An arginine on a strand of the target sits at the edge of a sheet face lined with tyrosines and lysines. The target is a WYL domain-containing protein from Domibacillus enclensis, possibly a single domain of it, and the binder is an antibody Fv. Every structure and outcome here comes from a model's prediction, not from an experiment.

Target sequence: MDFLLKASLEQQMPIEIMYLSERNVISRRTISVIRMDHQYIHAYCFTRKQKRTFKRGNILSAAKIKQRKGAQYA

Starting design: VH: EVKLQESGPSLVKPSQTLSLTCSVTGDSISRSLWSWIRQFPGNRLEYMGFVLYDGTTDYNPSLKSRISITRDTSKNQYYLDLNSVTTEDTAVYYCANGDGRYWGQGTTVTVSS VL: DIELTQSPATLSVTPGNSVSISCRASQSVINEDGINLLFWYQQKSHESPRLLIKYANQLLSGIPSRFSGSGSGTDFTLSINSVETEDLAVYFCQQILTNIDTFGGGTKLEIK

The two are predicted to dock like this:
Amino acid sequence: MDFLLKASLEQQMPIEIMYLSERNVISRRTISVIRMDHQYIHAYCFTRKQKRTFKRGNILSAAKIKQRKGAQYA
Amino acid sequence: EVKLQESGPSLVKPSQTLSLTCSVTGDSISRSLWSWIRQFPGNRLEYMGFVLYDGTTDYNPSLKSRISITRDTSKNQYYLDLNSVTTEDTAVYYCANGDGRYWGQGTTVTVSS
Amino acid sequence: DIELTQSPATLSVTPGNSVSISCRASQSVINEDGINLLFWYQQKSHESPRLLIKYANQLLSGIPSRFSGSGSGTDFTLSINSVETEDLAVYFCQQILTNIDTFGGGTKLEIK
């Protein structure tokens, strides 16, 4: 998981996370990491078009996704 | 050693478009989020908006009809355009990275006839 | 939009003494996960703002330990223990709960 979070921070790569909120709701989020530390991930959430801070310990999983259309494929 | 530097005119006439460039070295604007912030006389700071690496933007509602933030990844630069300026747009304009750790030195823009 | 009110507007202190700067938000800056989205900046004359504290109380690496942050929800405090002459600056709070950040009006710290 750490590798993908760092990759999102350092590269042009949105990632998909499974997130457990403090209300015990699991959600799937597409994010781009803006900054992170040991406790928190500040990201842009494409699903809601909002900046959001996530608890790092509440991220259940992460996976790469392809960028969507709007860029030319090489 | 991320460095941001604003450039553009220091004097703009009312009703014209204010256009500024932020030049970034030590990091790539092809990633992360890049912001424009201005500081009025009397110290008040106003967040103007941001551009994400893929071109996604969001703008302060107070500026929404007048502001545009764009980027040129080949030059590693992003831009501010503010249309139809008035004397109330006189401020120091900063570019900053999305985590607030790196700011440009600021450029003073005066709107006056 | 979330208004941030700082007090006092100006503060004058003798080096070695301690100060506290207040930031009050018009509504809570805690997100749905209980995170306080309140940051503190220092701005010296003719310089851009410098980030001091994230998430109400997390001191950035390289910032002197005499700086600390506290508070939650709507009421926050920046504290400077044993003020030094180089601490002459304007201090700002910032909220990042919303897409478009807002800043407090600033507190000018003067050194006697």

Numbering runs sequentially along each chain and follows no antibody scheme.

## Step 1: heavy-chain Ser30Asn

Heavy-chain Ser30, in CDR-H1, rests against target Gln12. I'd call Ser30Asn neutral for predicted binding. The asparagine lies against the same glutamine, so either small polar side chain seems to serve. Ser30 stays.

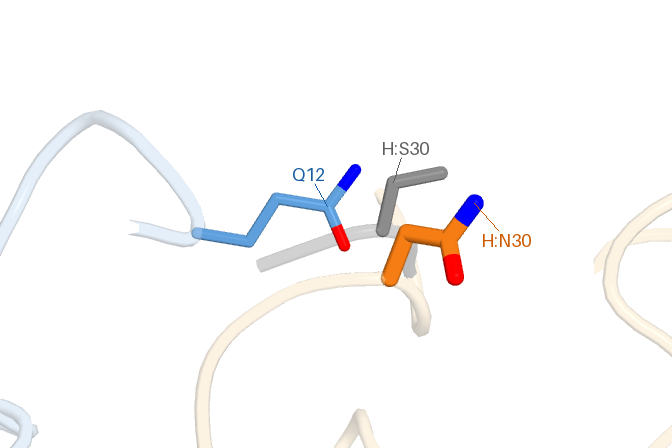
Heavy-chain Ser30Asn beside target Gln12, with the old side chain gray, the new one orange and target residues blue. The close-ups each come from a single predicted structure, whose polar contacts are dashed; some don't hold up in repeat predictions, and the text doesn't count them.

## Step 2: light-chain Leu37Gln

Light-chain Leu37, in CDR-L1, packs against target Thr53. With Leu37Gln, the model suggests, the binder may well bind more avidly. The glutamine hydrogen-bonds to Thr53, and light-chain Tyr55 now does too. An amide probably suits the threonine hydroxyl better than a hydrocarbon does. This becomes the best design so far.

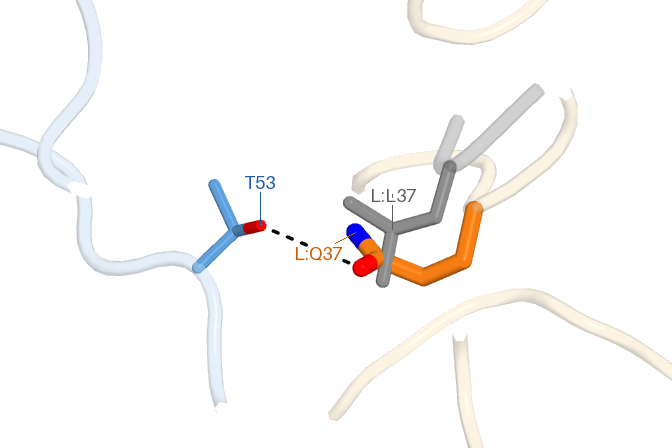
Light-chain Leu37Gln beside target Thr53.

## Step 3: light-chain Tyr55Trp

Light-chain Tyr55, in CDR-L2, lies against target Tyr40 and Thr53 and hydrogen-bonds to Arg35 and Thr53. Placed in the best design so far, Tyr55Trp seems unfavorable to predicted binding. Tryptophan keeps the Tyr40 and Thr53 contacts and reaches target Asp37, but loses the bond to Arg35. The larger ring may fit this polar spot less well, and Tyr55 stays.

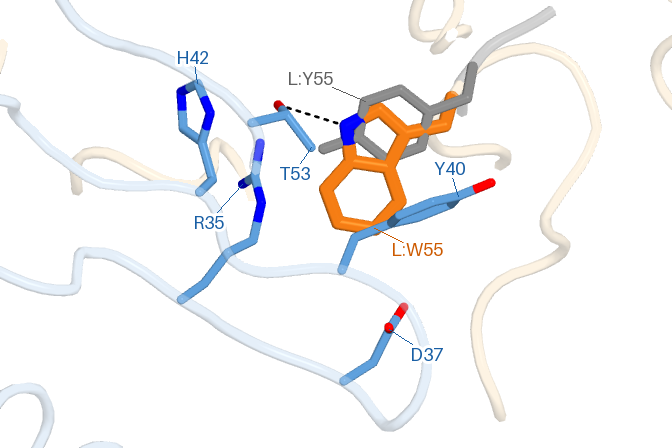
Light-chain Tyr55Trp among target Arg35, Asp37, Tyr40, His42 and Thr53.

## Step 4: light-chain Glu32Asp

Light-chain Glu32, in CDR-L1, forms salt bridges with target Arg29 and Arg52. Checked in silico, Glu32Asp looks like a wash. The shorter acid only grazes target Glu22, Arg23 and Arg52, so these bridges may contribute little. Glu32 is retained.

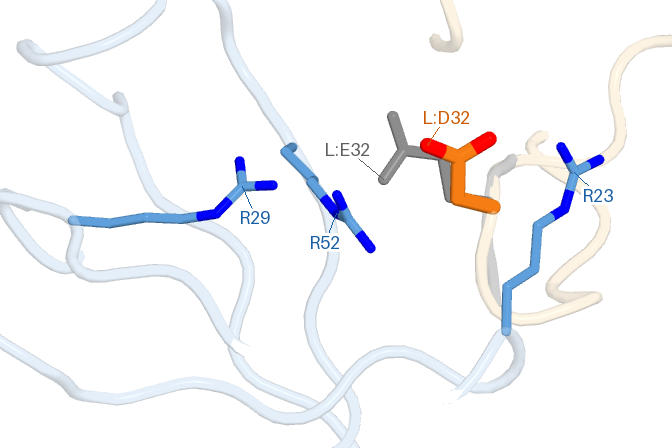
Light-chain Glu32Asp near target Arg23, Arg29 and Arg52.

## Step 5: light-chain Tyr55Gly/Asn99Asp

Light-chain Tyr55 contacts target Arg35, Tyr40 and Thr53, while light-chain Asn99, in CDR-L3, hydrogen-bonds to the backbone of target Lys49 and Lys51. When Tyr55Gly/Asn99Asp is modeled, the complex is greatly destabilized. The model finds no reliable binding arrangement, so there are no new contacts to read. Glycine removes a ring and aspartate removes a side-chain hydrogen-bond donor; either could be responsible. Both are dropped.

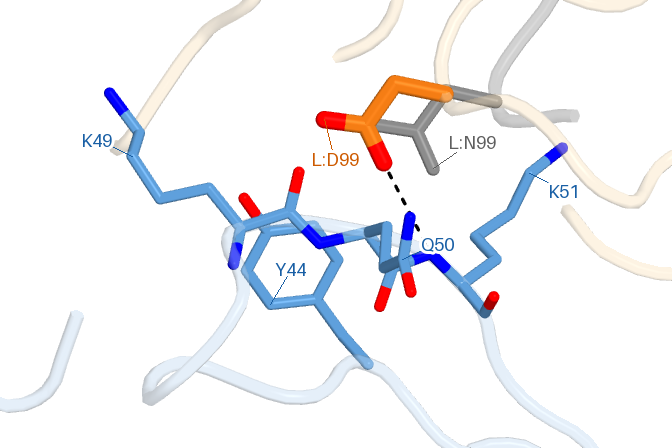
Light-chain Asn99Asp with target Tyr44, Lys49, Gln50 and Lys51.

## Step 6: heavy-chain Arg101Leu/light-chain Asn36Gln

Neither heavy-chain Arg101, in CDR-H3, nor light-chain Asn36, in CDR-L1, touches the target consistently. I'd call Arg101Leu/Asn36Gln a predicted winner for binding. The new residues make no lasting contact either. However, heavy-chain Ser32 gains a hydrogen bond to the backbone of target Val33, and the heavy-chain Gly98 and Asp99 backbones bond to target Arg35. Light-chain Lys54 no longer sits close to that like-charged arginine, while light-chain Tyr55 loses its bond to Thr53. The benefit is probably indirect and cannot be assigned to one mutation. Both carry forward.

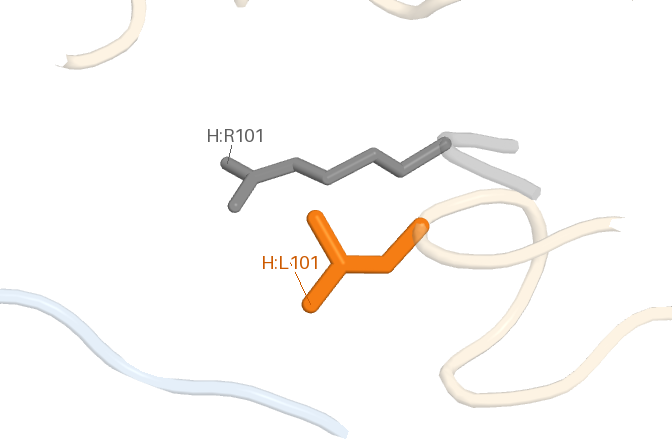
Heavy-chain Arg101Leu, with no target residue close enough to draw.

## Step 7: light-chain Ile96Tyr

Light-chain Ile96, in CDR-L3, just brushes target Arg35, His42 and Thr53. With Ile96Tyr, the binder is expected to bind far less avidly. The tyrosine packs against His42, but heavy-chain Ser32 and Gly98 lose their bonds to target Val33 and Arg35. A bulky ring here may push the neighboring heavy-chain loops out of place. Ile96 stays.

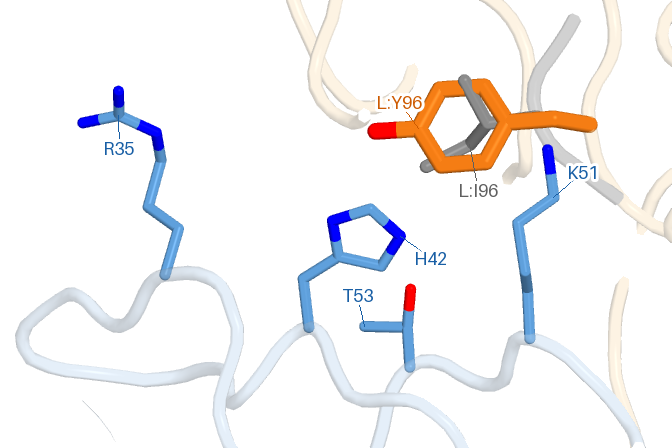
Light-chain Ile96Tyr among target Arg35, His42, Lys51 and Thr53.

## Step 8: light-chain Phe39Tyr/Ile96Met

Light-chain Phe39, in CDR-L1, packs against target Arg35, which light-chain Ile96 lightly touches. In the model, Phe39Tyr/Ile96Met seems unfavorable to binding. Tyr39 loses that packing and only grazes target Thr53, while Met96 skims His42 and Lys51. The heavy-chain bonds to target Val33 and Arg35 also go. The space around the arginine may be sensitive to shape, though the mutations cannot be judged separately. Neither is kept.

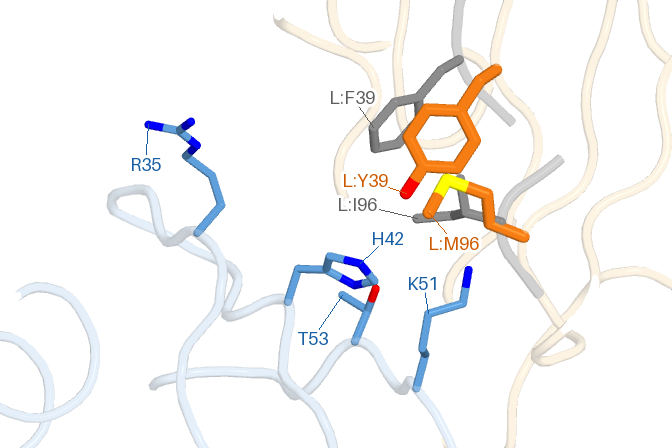
Light-chain Phe39Tyr/Ile96Met near target Arg35, His42, Lys51 and Thr53.

## Step 9: light-chain Lys54Ile

Light-chain Lys54, a framework residue, forms a salt bridge with target Asp37. Checked computationally, Lys54Ile looks like a downgrade. Isoleucine hardly reaches target Arg35 or Asp37, and heavy-chain hydrogen bonds to Val33, Arg35 and His42 disappear. The lost charge pair is the likely cause, so Lys54 stays.

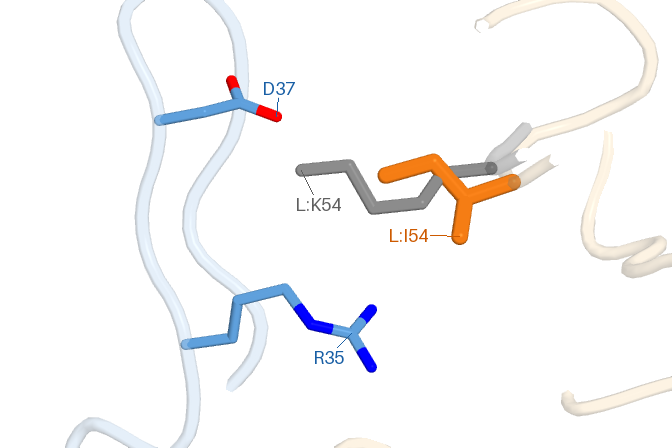
Light-chain Lys54Ile beside target Arg35 and Asp37.

## Step 10: heavy-chain Leu52Tyr/light-chain Asn31Phe

Heavy-chain Leu52, in CDR-H2, packs against target Tyr44 and Phe46. Light-chain Asn31, in CDR-L1, hydrogen-bonds to the backbone of target Thr53. When Leu52Tyr/Asn31Phe is modeled, the complex is severely destabilized. No trustworthy docking emerges. Tyrosine may crowd the aromatic patch, and phenylalanine cannot replace the amide's hydrogen bond, but their shares are unknown. Both are discarded.

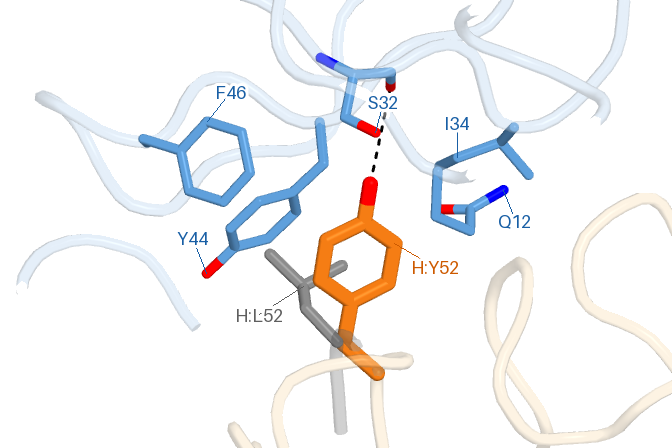
Heavy-chain Leu52Tyr with target Gln12, Ser32, Ile34, Tyr44 and Phe46.

## Step 11: light-chain Tyr55Glu

In the best design so far, light-chain Tyr55 packs against target Tyr40 and Thr53. I'd call Tyr55Glu a heavy loser for predicted binding. Glutamate still touches Tyr40 and forms a salt bridge with target Arg35, but sits near the like-charged Asp37 and gives up Thr53. Heavy-chain bonds to target Val33 and Arg35 are lost too. Taken with the tryptophan result, this suggests a preference for a neutral ring of tyrosine's size. Tyr55 stays.

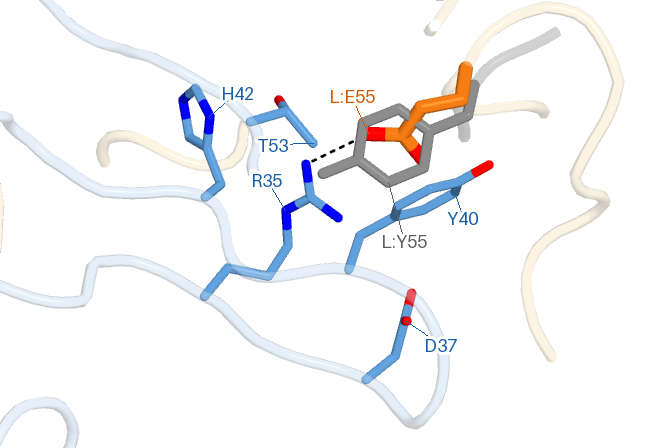
Light-chain Tyr55Glu among target Arg35, Asp37, Tyr40, His42 and Thr53.

## Step 12: heavy-chain Ser32Met

Heavy-chain Ser32, in CDR-H1, hydrogen-bonds to the backbone of target Val33. With Ser32Met, the binder is predicted to bind much as before. Methionine lies across target Gln12, Ser32, Val33 and Ile34, and this packing may simply offset the lost bond. The serine is retained.

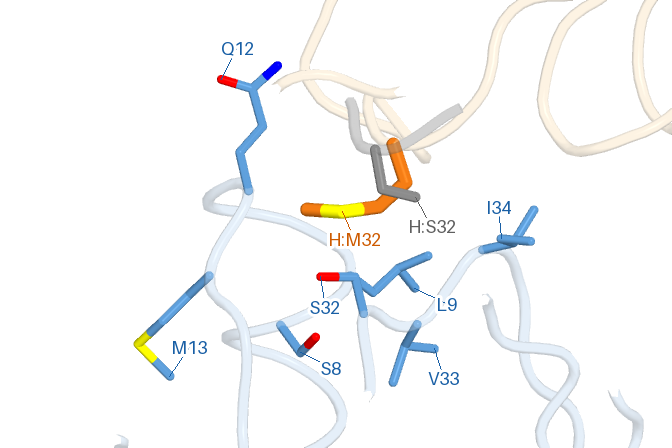
Heavy-chain Ser32Met with target Ser8, Leu9, Gln12, Met13, Ser32, Val33 and Ile34.

## Step 13: heavy-chain Arg31Tyr/light-chain Asp33Tyr

Heavy-chain Arg31, in CDR-H1, rests on target Gln12. Light-chain Asp33, in CDR-L1, forms a salt bridge with target Arg52 and hydrogen-bonds to Tyr19, Glu22 and Lys55. Arg31Tyr/Asp33Tyr seems unfavorable to computed binding. Heavy-chain Tyr31 packs against target Glu10 and Gln12 and makes a backbone bond to Leu9. Light-chain Tyr33 packs against target Tyr19, Ser21 and Phe54 but loses the polar network. That loss is a plausible cause, though it is not tested alone. Neither mutation is kept.

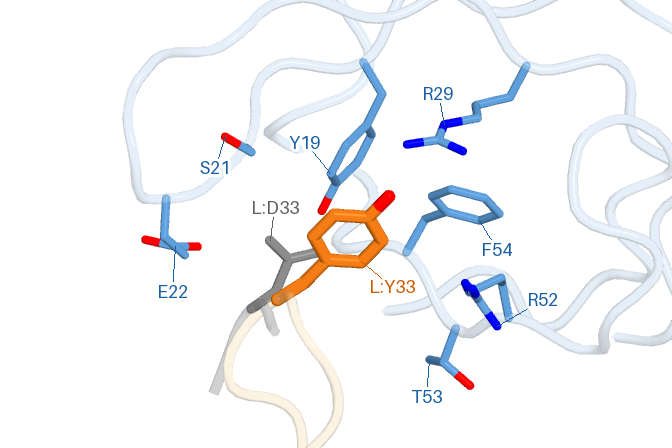
Light-chain Asp33Tyr with target Tyr19, Ser21, Glu22, Arg29, Arg52, Thr53 and Phe54.

## Step 14: heavy-chain Ile29Met

Heavy-chain Ile29, in CDR-H1, only skims target Leu9 and Glu10. Checked in silico, Ile29Met looks like an upgrade. Methionine touches them just as lightly, so its own contacts do not explain the gain. Nearby, heavy-chain Arg31 adds contacts with target Glu10 and Gln12, and heavy-chain Ser32 bonds to the backbone of target Ser8, though some packing on Lys51 and Phe46 is lost. The unbranched side chain may let the loop settle against the target helix. Met29 joins the best design so far.

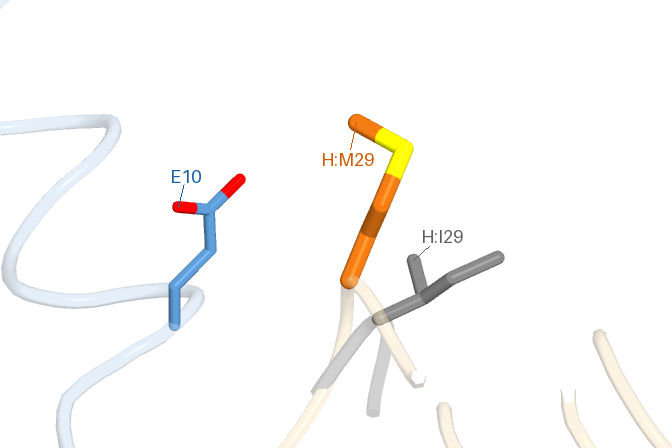
Heavy-chain Ile29Met near target Glu10.

## Step 15: heavy-chain Phe50Ile

Heavy-chain Phe50, in CDR-H2, packs against target Tyr44 and Lys51. When Phe50Ile is modeled, the complex is destabilized. Isoleucine makes no consistent contact with the target. It probably lacks the reach and flat face needed to meet both the tyrosine ring and the lysine chain. Phe50 stays.

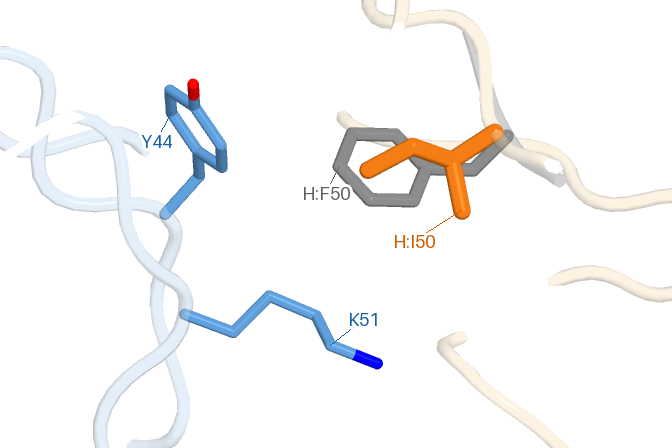
Heavy-chain Phe50Ile beside target Tyr44 and Lys51.

## Step 16: heavy-chain Asp99Gly/light-chain Gln58Arg

Heavy-chain Asp99, in CDR-H3, forms a salt bridge with target Lys51 and hydrogen-bonds to His42 and Arg35. Light-chain Gln58, in CDR-L2, hydrogen-bonds to target Asp37 and Gln39. I'd call Asp99Gly/Gln58Arg neutral for predicted binding. Glycine only grazes target Ile34 and Arg35, while arginine gains a salt bridge with Asp37, keeps the Gln39 bond and packs against Tyr40. A gain may cancel a loss, or both may matter little. Neither carries forward.

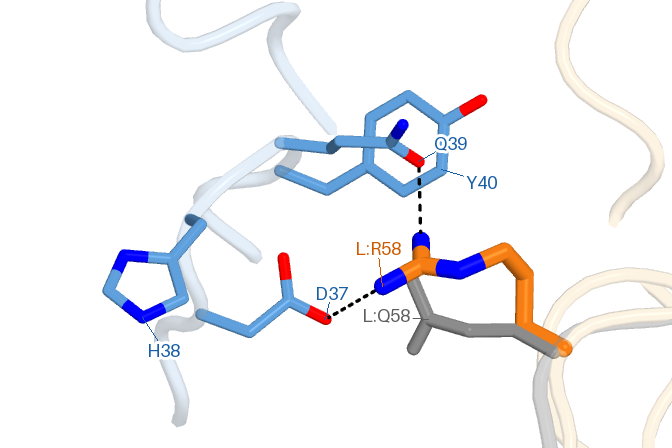
Light-chain Gln58Arg with target Asp37, His38, Gln39 and Tyr40.

## Step 17: heavy-chain Gly98Leu

Heavy-chain Gly98, in CDR-H3, now lightly touches target Ile34 and Arg35. With Gly98Leu, the binder may well bind less avidly, going by the model. Leucine packs against Ile34 and its backbone bonds to Arg35, but heavy-chain Ser30 and Arg31 lose their bonds to target Ile34 and Leu9. The added bulk may displace CDR-H1. Gly98 stays.

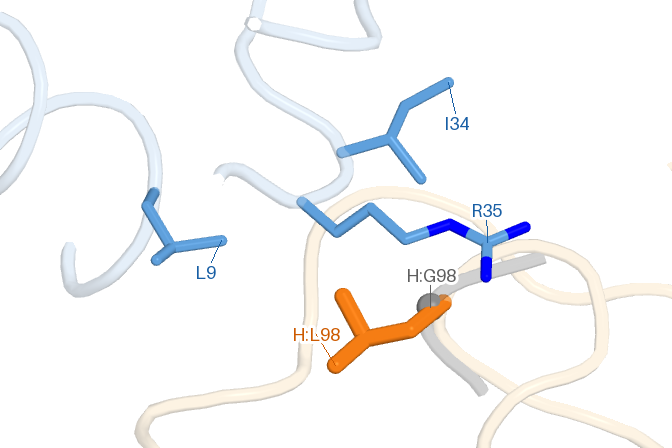
Heavy-chain Gly98Leu with target Leu9, Ile34 and Arg35.

## What this target wants

The best design overall comes from step 14 and carries heavy-chain Ile29Met/Arg101Leu and light-chain Asn36Gln/Leu37Gln. It is predicted to bind far better than the start, with a confidently modeled interface.

Final design: VH: EVKLQESGPSLVKPSQTLSLTCSVTGDSMSRSLWSWIRQFPGNRLEYMGFVLYDGTTDYNPSLKSRISITRDTSKNQYYLDLNSVTTEDTAVYYCANGDGLYWGQGTTVTVSS VL: DIELTQSPATLSVTPGNSVSISCRASQSVINEDGIQQLFWYQQKSHESPRLLIKYANQLLSGIPSRFSGSGSGTDFTLSINSVETEDLAVYFCQQILTNIDTFGGGTKLEIK

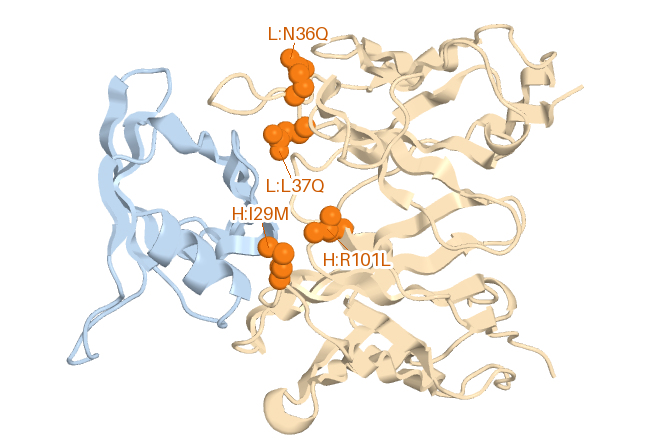
The whole final complex, with the target pale blue, the binder pale orange and the side chains that differ from the start as orange spheres.

The predictions favor aromatic rings at heavy-chain Phe50, against target Tyr44 and Lys51, and at light-chain Tyr55, against target Tyr40 and Thr53. They also favor an amide at light-chain 37 for target Thr53 and a positive charge at light-chain 54 for target Asp37. Methionine at heavy-chain 29 seems to help indirectly, as does the pairing of heavy-chain Leu101 with light-chain Gln36.

Other contacts look worth preserving, though they are changed only in pairs. Light-chain Asn31 and Asn99 bond to the target backbone, light-chain Asp33 meets target Tyr19 and Arg52, and light-chain Phe39 and heavy-chain Leu52 supply nonpolar packing. Heavy-chain 30 and 32 and light-chain 32 tolerate the substitutions tried.

The predictions disfavor extra bulk at light-chain 96 and heavy-chain 98, near target Arg35, and an acid or a larger ring at light-chain 55. On this surface, a new contact appears to be of little use if it unseats the hydrogen bonds of the neighboring loops.